Engineer: The surface this nanobody covers is a patch of loops and strands, bordered by helices, on a DUF1257 domain-containing protein from Cyanophyceae.

The target sequence is: MSHFNTFRSKLTDIAILQDSLRQLGFVVQTDAMVRGSNCQHVRADIVAVLEGGYDMGWSQNEDGSLDLITDLWGMARKHDMSQLLNAINQKYAVYQTLAAVQRPGLQNATVKLVTQS

The starting binder is: QVKLEESGGGLVQAGGSLRLSCAASERTFNRHQVAWFRQAPGAEREFVAVIGSEGTTPYYADSVKGRFTISRDNAKVTVYLQMNNLKREDTAVYFCAVNKREFVSGRPSNYEYWGQGTQVTVSS

Predicted complex (target, then binder):
């Protein structure tokens, strides 16, 4: 039985997400399959490749929001998903803030780290 | 501490083939992802290929996809890089490396143990 779940994330910028994953060192694939239990897979716009045959994927909705797609059951057996998501979200928040500071009219913004998932 | 030794490098004409080997001192090598990186003179280390500990699914840099094949033989505690249709731009020192992280990585800074390297030179 497939345990693929879709979670609404707070992430909205696919380019910043892709940069964040690459800076953390992940092998990143685009328009690729998210691996799950029993050789099952689901397509996502961006895939971060994990050890052990499970992946994390994100797909962008029409409103610009990003949904996290993963086999939650298989992930919980192999990986600390909270730790991985926290690292990704922290890197994303830093890059999102840096991008905003470089825009006209926002260069005086205070940089903060956001640790909420 | 894992010690890694690369072998199989050498001089080869363009279009030729070489097979590199990365042999490890300890069987814990079999439990970790292993990658090949290469470094041309004056350049930074470049990702070539990586193979995970489970499933044996490999990932390749775009520049070598379809020409290079990474594989592992856990009984011999060895990872191989079969390099076919070699080009002049493949000339470099090739390194194998071990990464213990939960995610598959193409980034050199994520790799803890490195071999000394083996030279591959492709002549035209």
């Amino acid at each position: 039985m497939s345990h693929f779940n879709t979670f609404r994330s707070k992430l909205t910028d696919i380019a910043i997400l892709q940069d964040s994953l690459r800076q953390l060192g992940f092998v990143v694939q685009t328009d690729a399959m998210v691996r799950g239990s029993n050789c099952q897979h689901v397509r996502a716009d961006i895939v971060a490749v994990l050890e052990g045959g499970y992946d994390m994927g994100w797909s962008q909705n029409e409103d610009g929001s990003l949904d996290l797609i993963t086999d939650l059951w298989g992930m919980a057996r192999k990986h600390d998903m909270s730790q991985l998501l926290n690292a990704i979200n922290q890197k994303y928040a830093v890059y999102q803030t840096l991008a905003a500071v470089q825009r006209p009219g926002l260069q005086n913004a205070t940089v903060k780290l956001v640790t909420q998932s | 501490q894992v010690k890694l030794e690369e072998s199989g490098g050498g001089l080869v004409q363009a279009g030729g083939s070489l097979r590199l080997s990365c042999a490890a001192s300890e069987r814990t090598f079999n439990r970790h992802q292993v990658a090949w990186f290469r470094q041309a003179p004056g350049a930074e280390r470049e990702f070539v290929a990586v193979i995970g500990s489970e499933g044996t699914t490999p990932y390749y840099a775009d520049s070598v996809k379809g020409r290079f094949t990474i594989s592992r033989d856990n009984a011999k505690v060895t990872v191989y890089l079969q390099m076919n249709n070699l080009k002049r731009e493949d000339t470099a020192v090739y390194f194998c490396a071990v990464n213990k992280r939960e995610f598959v990585s193409g980034r050199p800074s994520n790799y803890e143990y490195w071999g000394q390297g083996t030279q591959v030179t492709v002549s035209s």

How do they meet?

Analyst: The structures and the direction of every binding change are computed predictions, unconfirmed by measurement. Numbering is sequential along each chain, with no antibody scheme. The binder's CDR3, from E102 to R107, lies across the patch and makes backbone hydrogen bonds with target G25, V27, V49 and E51. Binder Q33 in CDR1 and S53 in CDR2 also bond to target E51, while binder Y59 rests on target V27, Q29 and V49.

Engineer: The first trial combines E54D in CDR2 with E102A and S105V in CDR3. How does it fare?

Analyst: It is strongly disfavored by the calculation. Originally, binder E54 touches target G52, E102 bonds to target E51 and H79, and S105 bonds to the backbone of target G25. Alanine and valine cannot make side-chain hydrogen bonds, which may matter, but the variant has no reliable pose and no single mutation can be blamed. The start remains the running best.

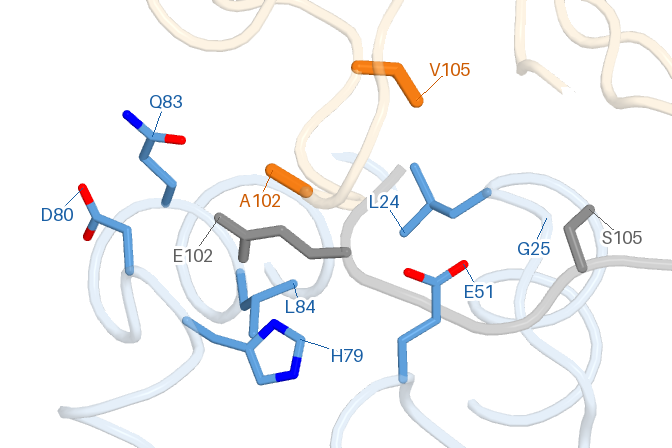
E102A and S105V near target G25, E51 and H79, with old side chains gray, new ones orange and target residues blue. Each close-up shows one of several predicted models, with close polar atoms joined by dashes; some don't hold up in repeat predictions, and the text doesn't count them.

Engineer: What about Y59I alone, in CDR2?

Analyst: That mutation is predicted to impair binding. Tyrosine spans target V27, Q29 and V49, whereas isoleucine reaches only V27. Being hydrophobic is apparently insufficient without the reach of the ring.

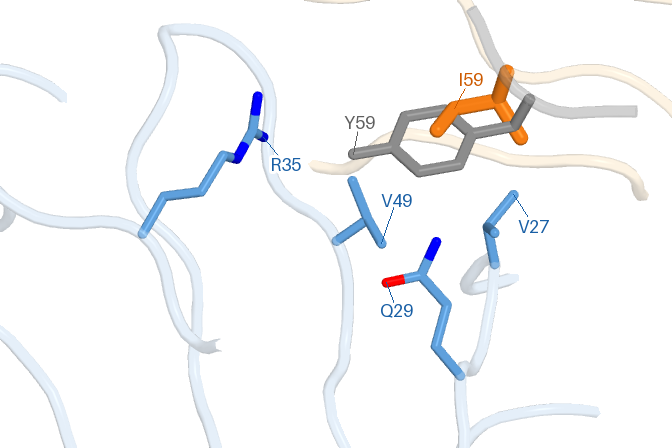
Y59I beside target V27, Q29 and V49.

Engineer: And S105L, in CDR3?

Analyst: The calculation disfavors it heavily. Leucine replaces the small hydroxyl that bonds to the backbone of target G25 with a bulky hydrocarbon, and no dependable pose emerges. The lost bond, crowding or both could be responsible.

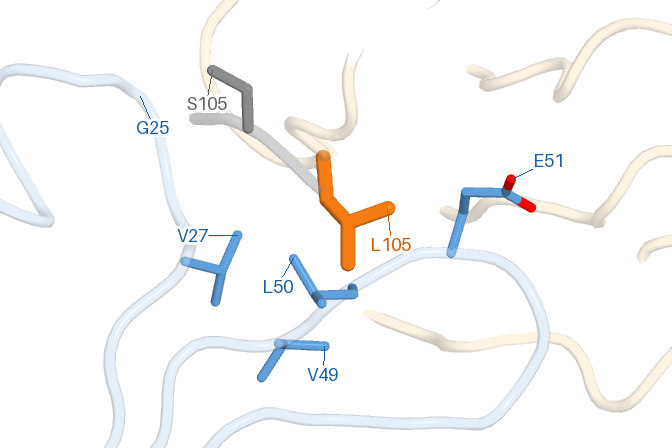
S105L with target G25, V27 and V49.

Engineer: How do binder G52R, E54N and S105G do together?

Analyst: They are predicted to impair binding greatly. Binder G52, in CDR2, only grazes target E51, and arginine may need more room than exists there. The side chains that touch target G52 and bond to target G25 change too. With no trustworthy placement for the variant, the cause stays open.

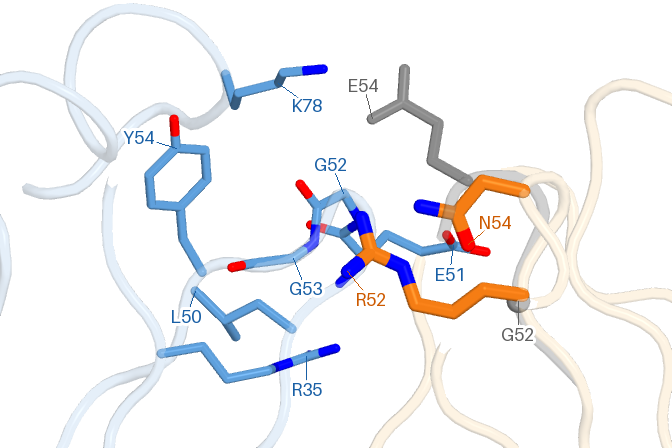
Binder G52R and E54N, laid onto the earlier design's pose, near target R35, E51 and K78.

Engineer: What happens with Q33N, E54R and E102Q, one mutation in each CDR?

Analyst: This set is sharply disfavored by the calculation. It shortens binder Q33 near target E51, reverses the charge beside target G52, and neutralizes the glutamate that bonds to target H79. The binder can no longer be placed with confidence, so there are no new contacts to interpret.

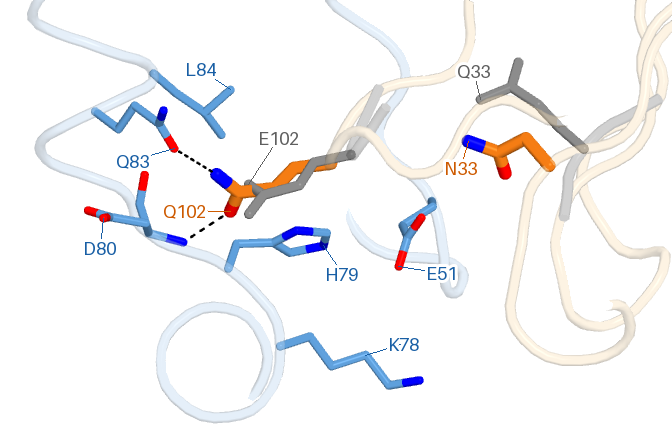
E102Q and Q33N with target E51, H79 and D80.

Engineer: And E54D, T57G and E102G?

Analyst: A large impairment of binding is predicted. Binder T57 has only a glancing contact with target R35, while E102 both touches and bonds to target H79. The glycines remove those side chains and could loosen CDR2 and CDR3, though the unresolved pose leaves that a guess.

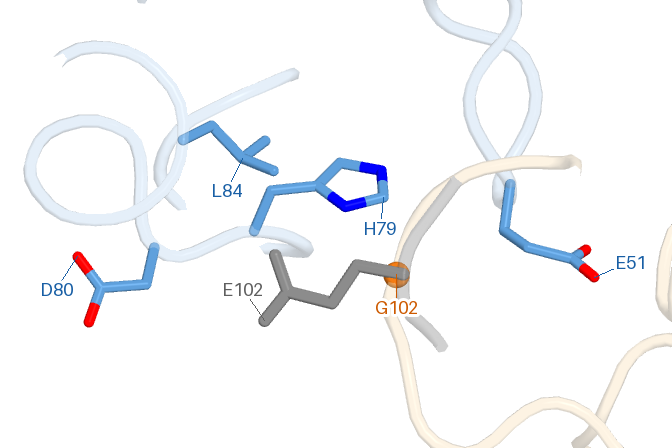
E102G near target E51, H79, D80 and L84.

Engineer: What does Y59G do?

Analyst: It is predicted to impair binding severely. Glycine leaves no side chain to cover target V27, Q29 and V49, and no convincing pose remains. Since isoleucine keeps some contact and costs less, this packing seems to help anchor the binder.

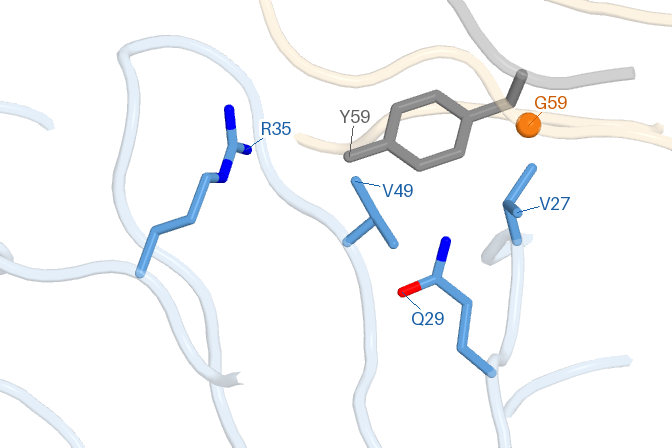
Y59G with target V27, Q29 and V49.

Engineer: And Y59M?

Analyst: Methionine is disfavored by the calculation, though less than glycine. It keeps target V27 and V49 but misses Q29. Elsewhere, binder E54 leaves target G52, and binder G106 loses its backbone bond with target G25. A flexible chain may support the neighboring loops less well than a flat ring.

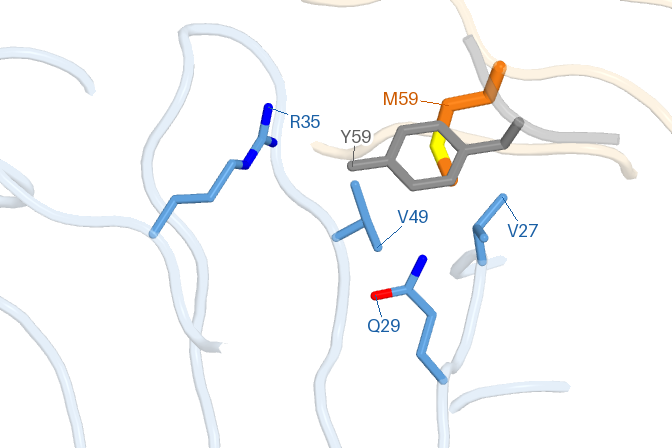
Y59M next to target V27, Q29 and V49.

Engineer: What about R31D, in CDR1?

Analyst: It is predicted to improve binding, and it is carried forward in the new running best. Neither residue has a steady contact with the target. Nearby, binder Q33 now bonds to target E51 through its side chain instead of its backbone. The charge reversal may act indirectly on the loop, but the contacts do not clearly explain the gain.

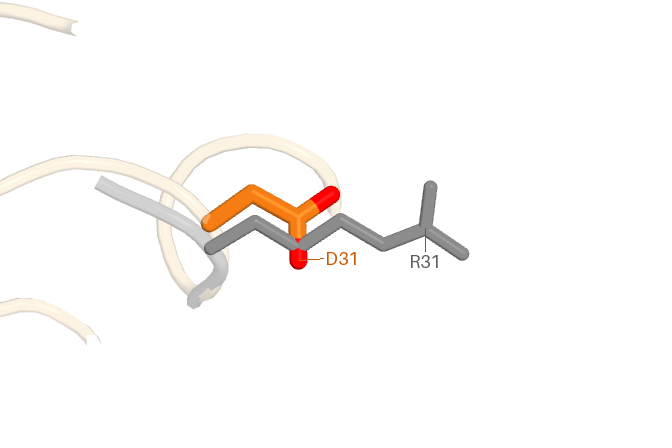
R31D, with no target residue close enough to be drawn.

Engineer: On that background, how do Y59S, S105T and R107Y fare?

Analyst: The calculation strongly disfavors them. Serine at 59 touches only target V27. Tyrosine at 107 still meets target G25 but gives up arginine's packing and hydrogen bond with target Q23, and binder V104 slips off target E51. Threonine at 105 keeps a hydroxyl and the bond to target G25, so the other mutations look likelier causes, although none is isolated.

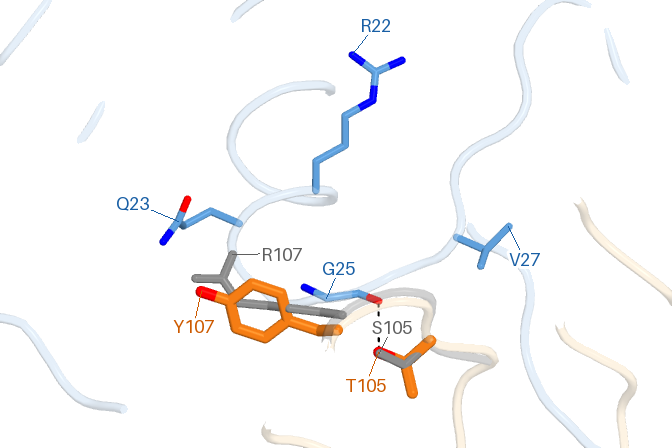
R107Y and S105T near target Q23, G25 and V27.

Engineer: What is the result for Q33I, in CDR1?

Analyst: Binding is predicted to be greatly impaired. Isoleucine lies against target E51 but cannot make glutamine's hydrogen bond. CDR3 gains contacts with target L24, H79 and L84, yet binder V104 loses its backbone bond with target V49 and its packing against E51. That disturbance at the center of the interface may outweigh the additions.

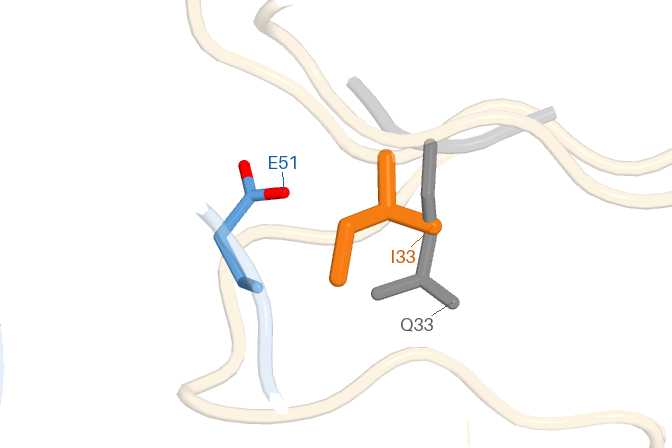
Q33I beside target E51.

Engineer: And binder G52L by itself?

Analyst: It is disfavored by the calculation, by a wide margin. Leucine presses against target E51, which glycine hardly reaches, and nothing else is lost, so the contacts alone do not explain it. Crowding a charged group with hydrocarbon is one plausible cost.

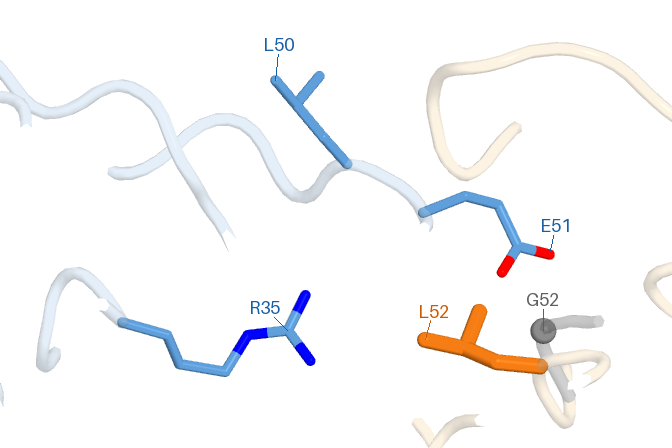
Binder G52L with target R35, L50 and E51.

Engineer: How about S53D and T57S in CDR2, with G106I in CDR3?

Analyst: Together they are predicted to impair binding severely. Binder S53 bonds to target E51, so aspartate would put like charges together. Binder G106 pairs with the backbone of target G25, in a geometry that branched isoleucine might resist. Both ideas are inferences, since the pose is uncertain, and T57S near target R35 cannot be judged separately.

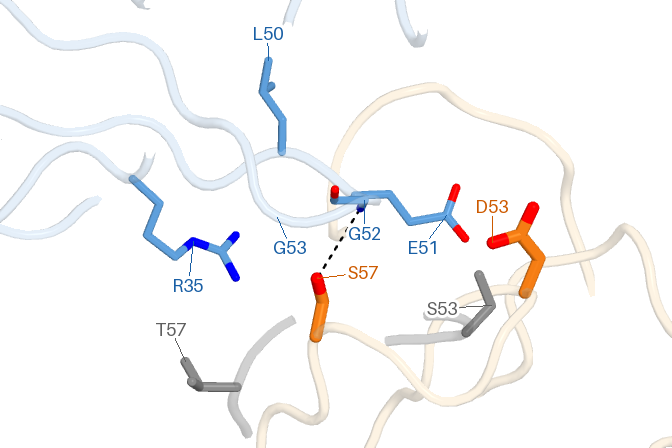
S53D and T57S near target R35, E51 and G52.

Engineer: What do E54Y, Y59W and S105R give?

Analyst: They give a design that the calculation heavily disfavors. In the running best, binder E54 skims the target's E51 loop and K78, Y59 covers the patch around target V27, and S105 bonds to target G25. Every replacement is larger, so crowding is possible, but there is no credible pose to show it.

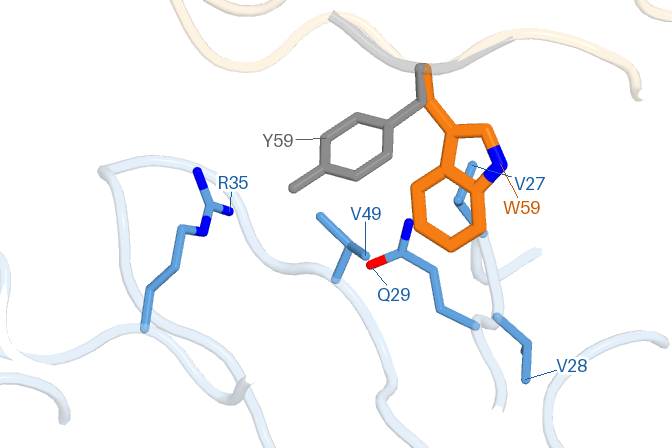
Y59W, laid onto the earlier design's pose, with target V27, Q29 and V49.

Engineer: And T56R, in CDR2?

Analyst: Predicted binding is essentially unchanged, so the running best keeps threonine. That residue only brushes target R35 and the stretch from L50 to G53, and arginine finds no lasting partner. Binder Y59 gains a hydrogen bond to target R35 without evident benefit. Position 56 seems peripheral.

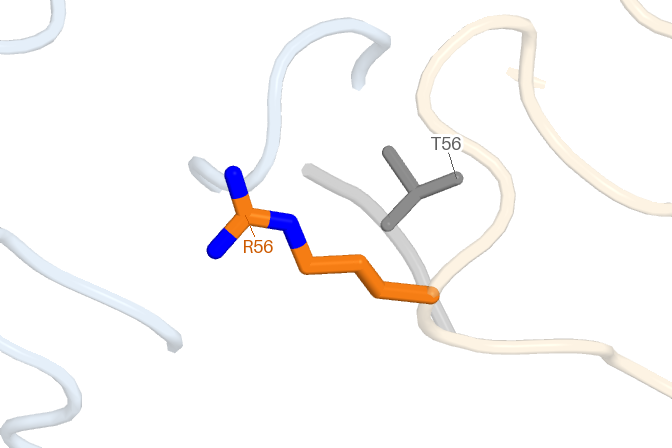
T56R, with the old binder laid onto the new pose and no target residue near enough to draw.

Engineer: What about the consecutive CDR3 mutations E102L, F103Y and V104L?

Analyst: This trial is favored by the calculation, and all three join R31D in the running best. Leucine at 102 trades glutamate's hydrogen bonds to target H79 and D80 for packing against D80 and L84. Tyrosine at 103 keeps target G25, F26 and L50, adds L24 and L84, and bonds to the L24 backbone. Leucine at 104 retains valine's contacts, and the backbone pairing with target V27, V49 and E51 survives.

Elsewhere, binder T57 gains a bond to target R35 and binder N110 to the target L24 backbone, while binder Q33 loses its bond to target E51. Fuller hydrophobic coverage over intact backbone pairing may explain the gain, but the credit belongs to the set.

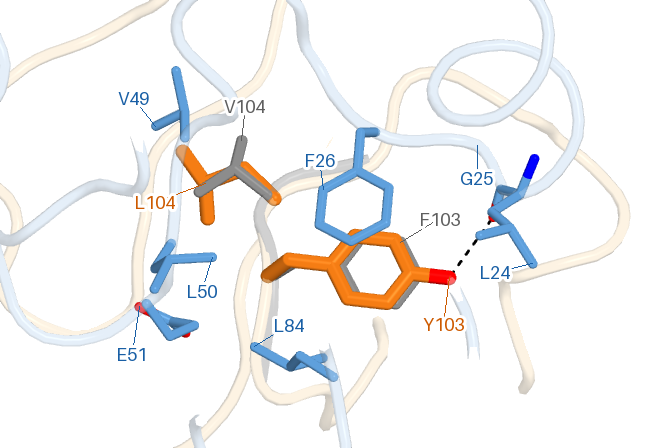
F103Y and V104L among target L24, F26, V49, L50 and L84.

Engineer: From there, what does binder G52K do?

Analyst: It is predicted to impair binding greatly. Lysine might seem a natural partner for target E51, which glycine just brushes, yet the variant settles into no reliable pose. Leucine also fares badly here, as does the set containing arginine, suggesting that the position needs glycine's small size or backbone freedom.

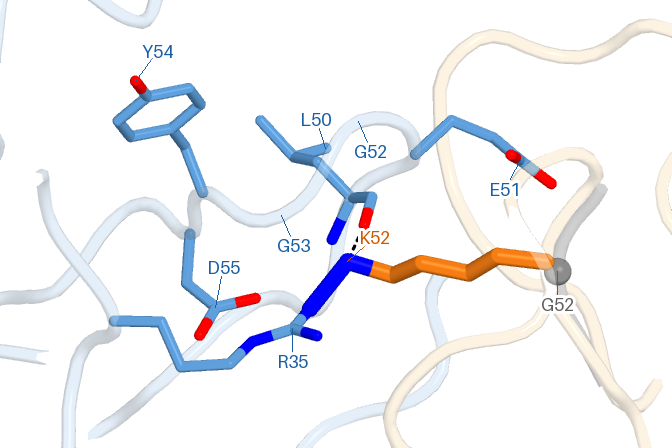
Binder G52K near target R35, E51 and D55.

Engineer: And T56A in CDR2, with L102Y and N110Y in CDR3?

Analyst: The calculation strongly disfavors that combination. Alanine at 56 drops a faint contact with target R35. Tyrosine at 102 keeps target E51 and L84 but loses D80, while tyrosine at 110 still bonds to target L24 and also touches G25. Binder Y103 stops packing against target L24 and L84, and binder G106 loses its bond with target G25. The added rings may displace CDR3, at a cost that a new salt bridge between binder E54 and target K78 does not repay.

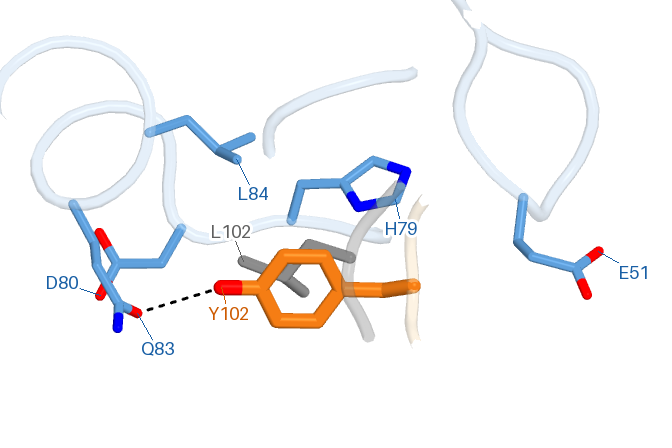
L102Y with target E51, D80 and L84.

Engineer: Which design comes out best overall?

Analyst: The one carrying R31D, E102L, F103Y and V104L. It is predicted to bind far better than the start, with a confidently modelled interface.

Its sequence is: QVKLEESGGGLVQAGGSLRLSCAASERTFNDHQVAWFRQAPGAEREFVAVIGSEGTTPYYADSVKGRFTISRDNAKVTVYLQMNNLKREDTAVYFCAVNKRLYLSGRPSNYEYWGQGTQVTVSS

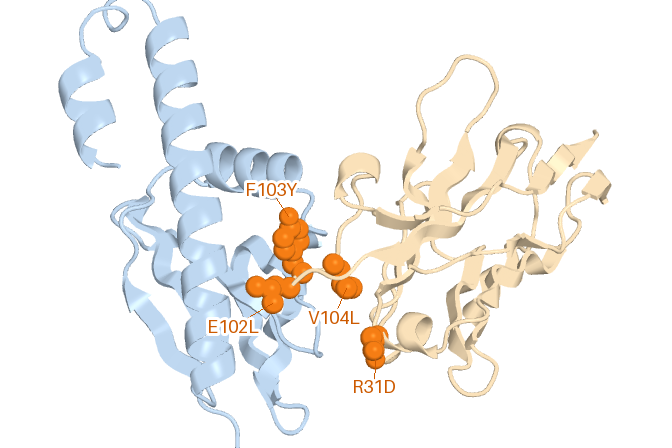
The whole final complex, with the target pale blue, the binder pale orange and side chains that differ from the start as orange spheres.

Engineer: So what does this target want from a binder?

Analyst: The predictions favor a CDR3 whose backbone pairs with target G25, V27, V49 and E51, with leucine, tyrosine and leucine at binder positions 102 to 104 covering the nearby hydrophobic surface. The preferred design keeps a small hydroxyl at 105, glycine at 106, arginine at 107 and asparagine at 110, all bonding to the target backbone from Q23 to G25.

In CDR2, they favor glycine at 52 and tyrosine at 59, whose ring spans target V27, Q29 and V49, while serine at 53 and threonine at 57 supply polar partners for target E51 and R35. In CDR1, aspartate is preferred to arginine at 31, and glutamine to isoleucine at 33. The predictions argue against bulk at binder 52 or 105, smaller side chains at 59, and extra contacts gained at the expense of CDR3's backbone hydrogen bonds.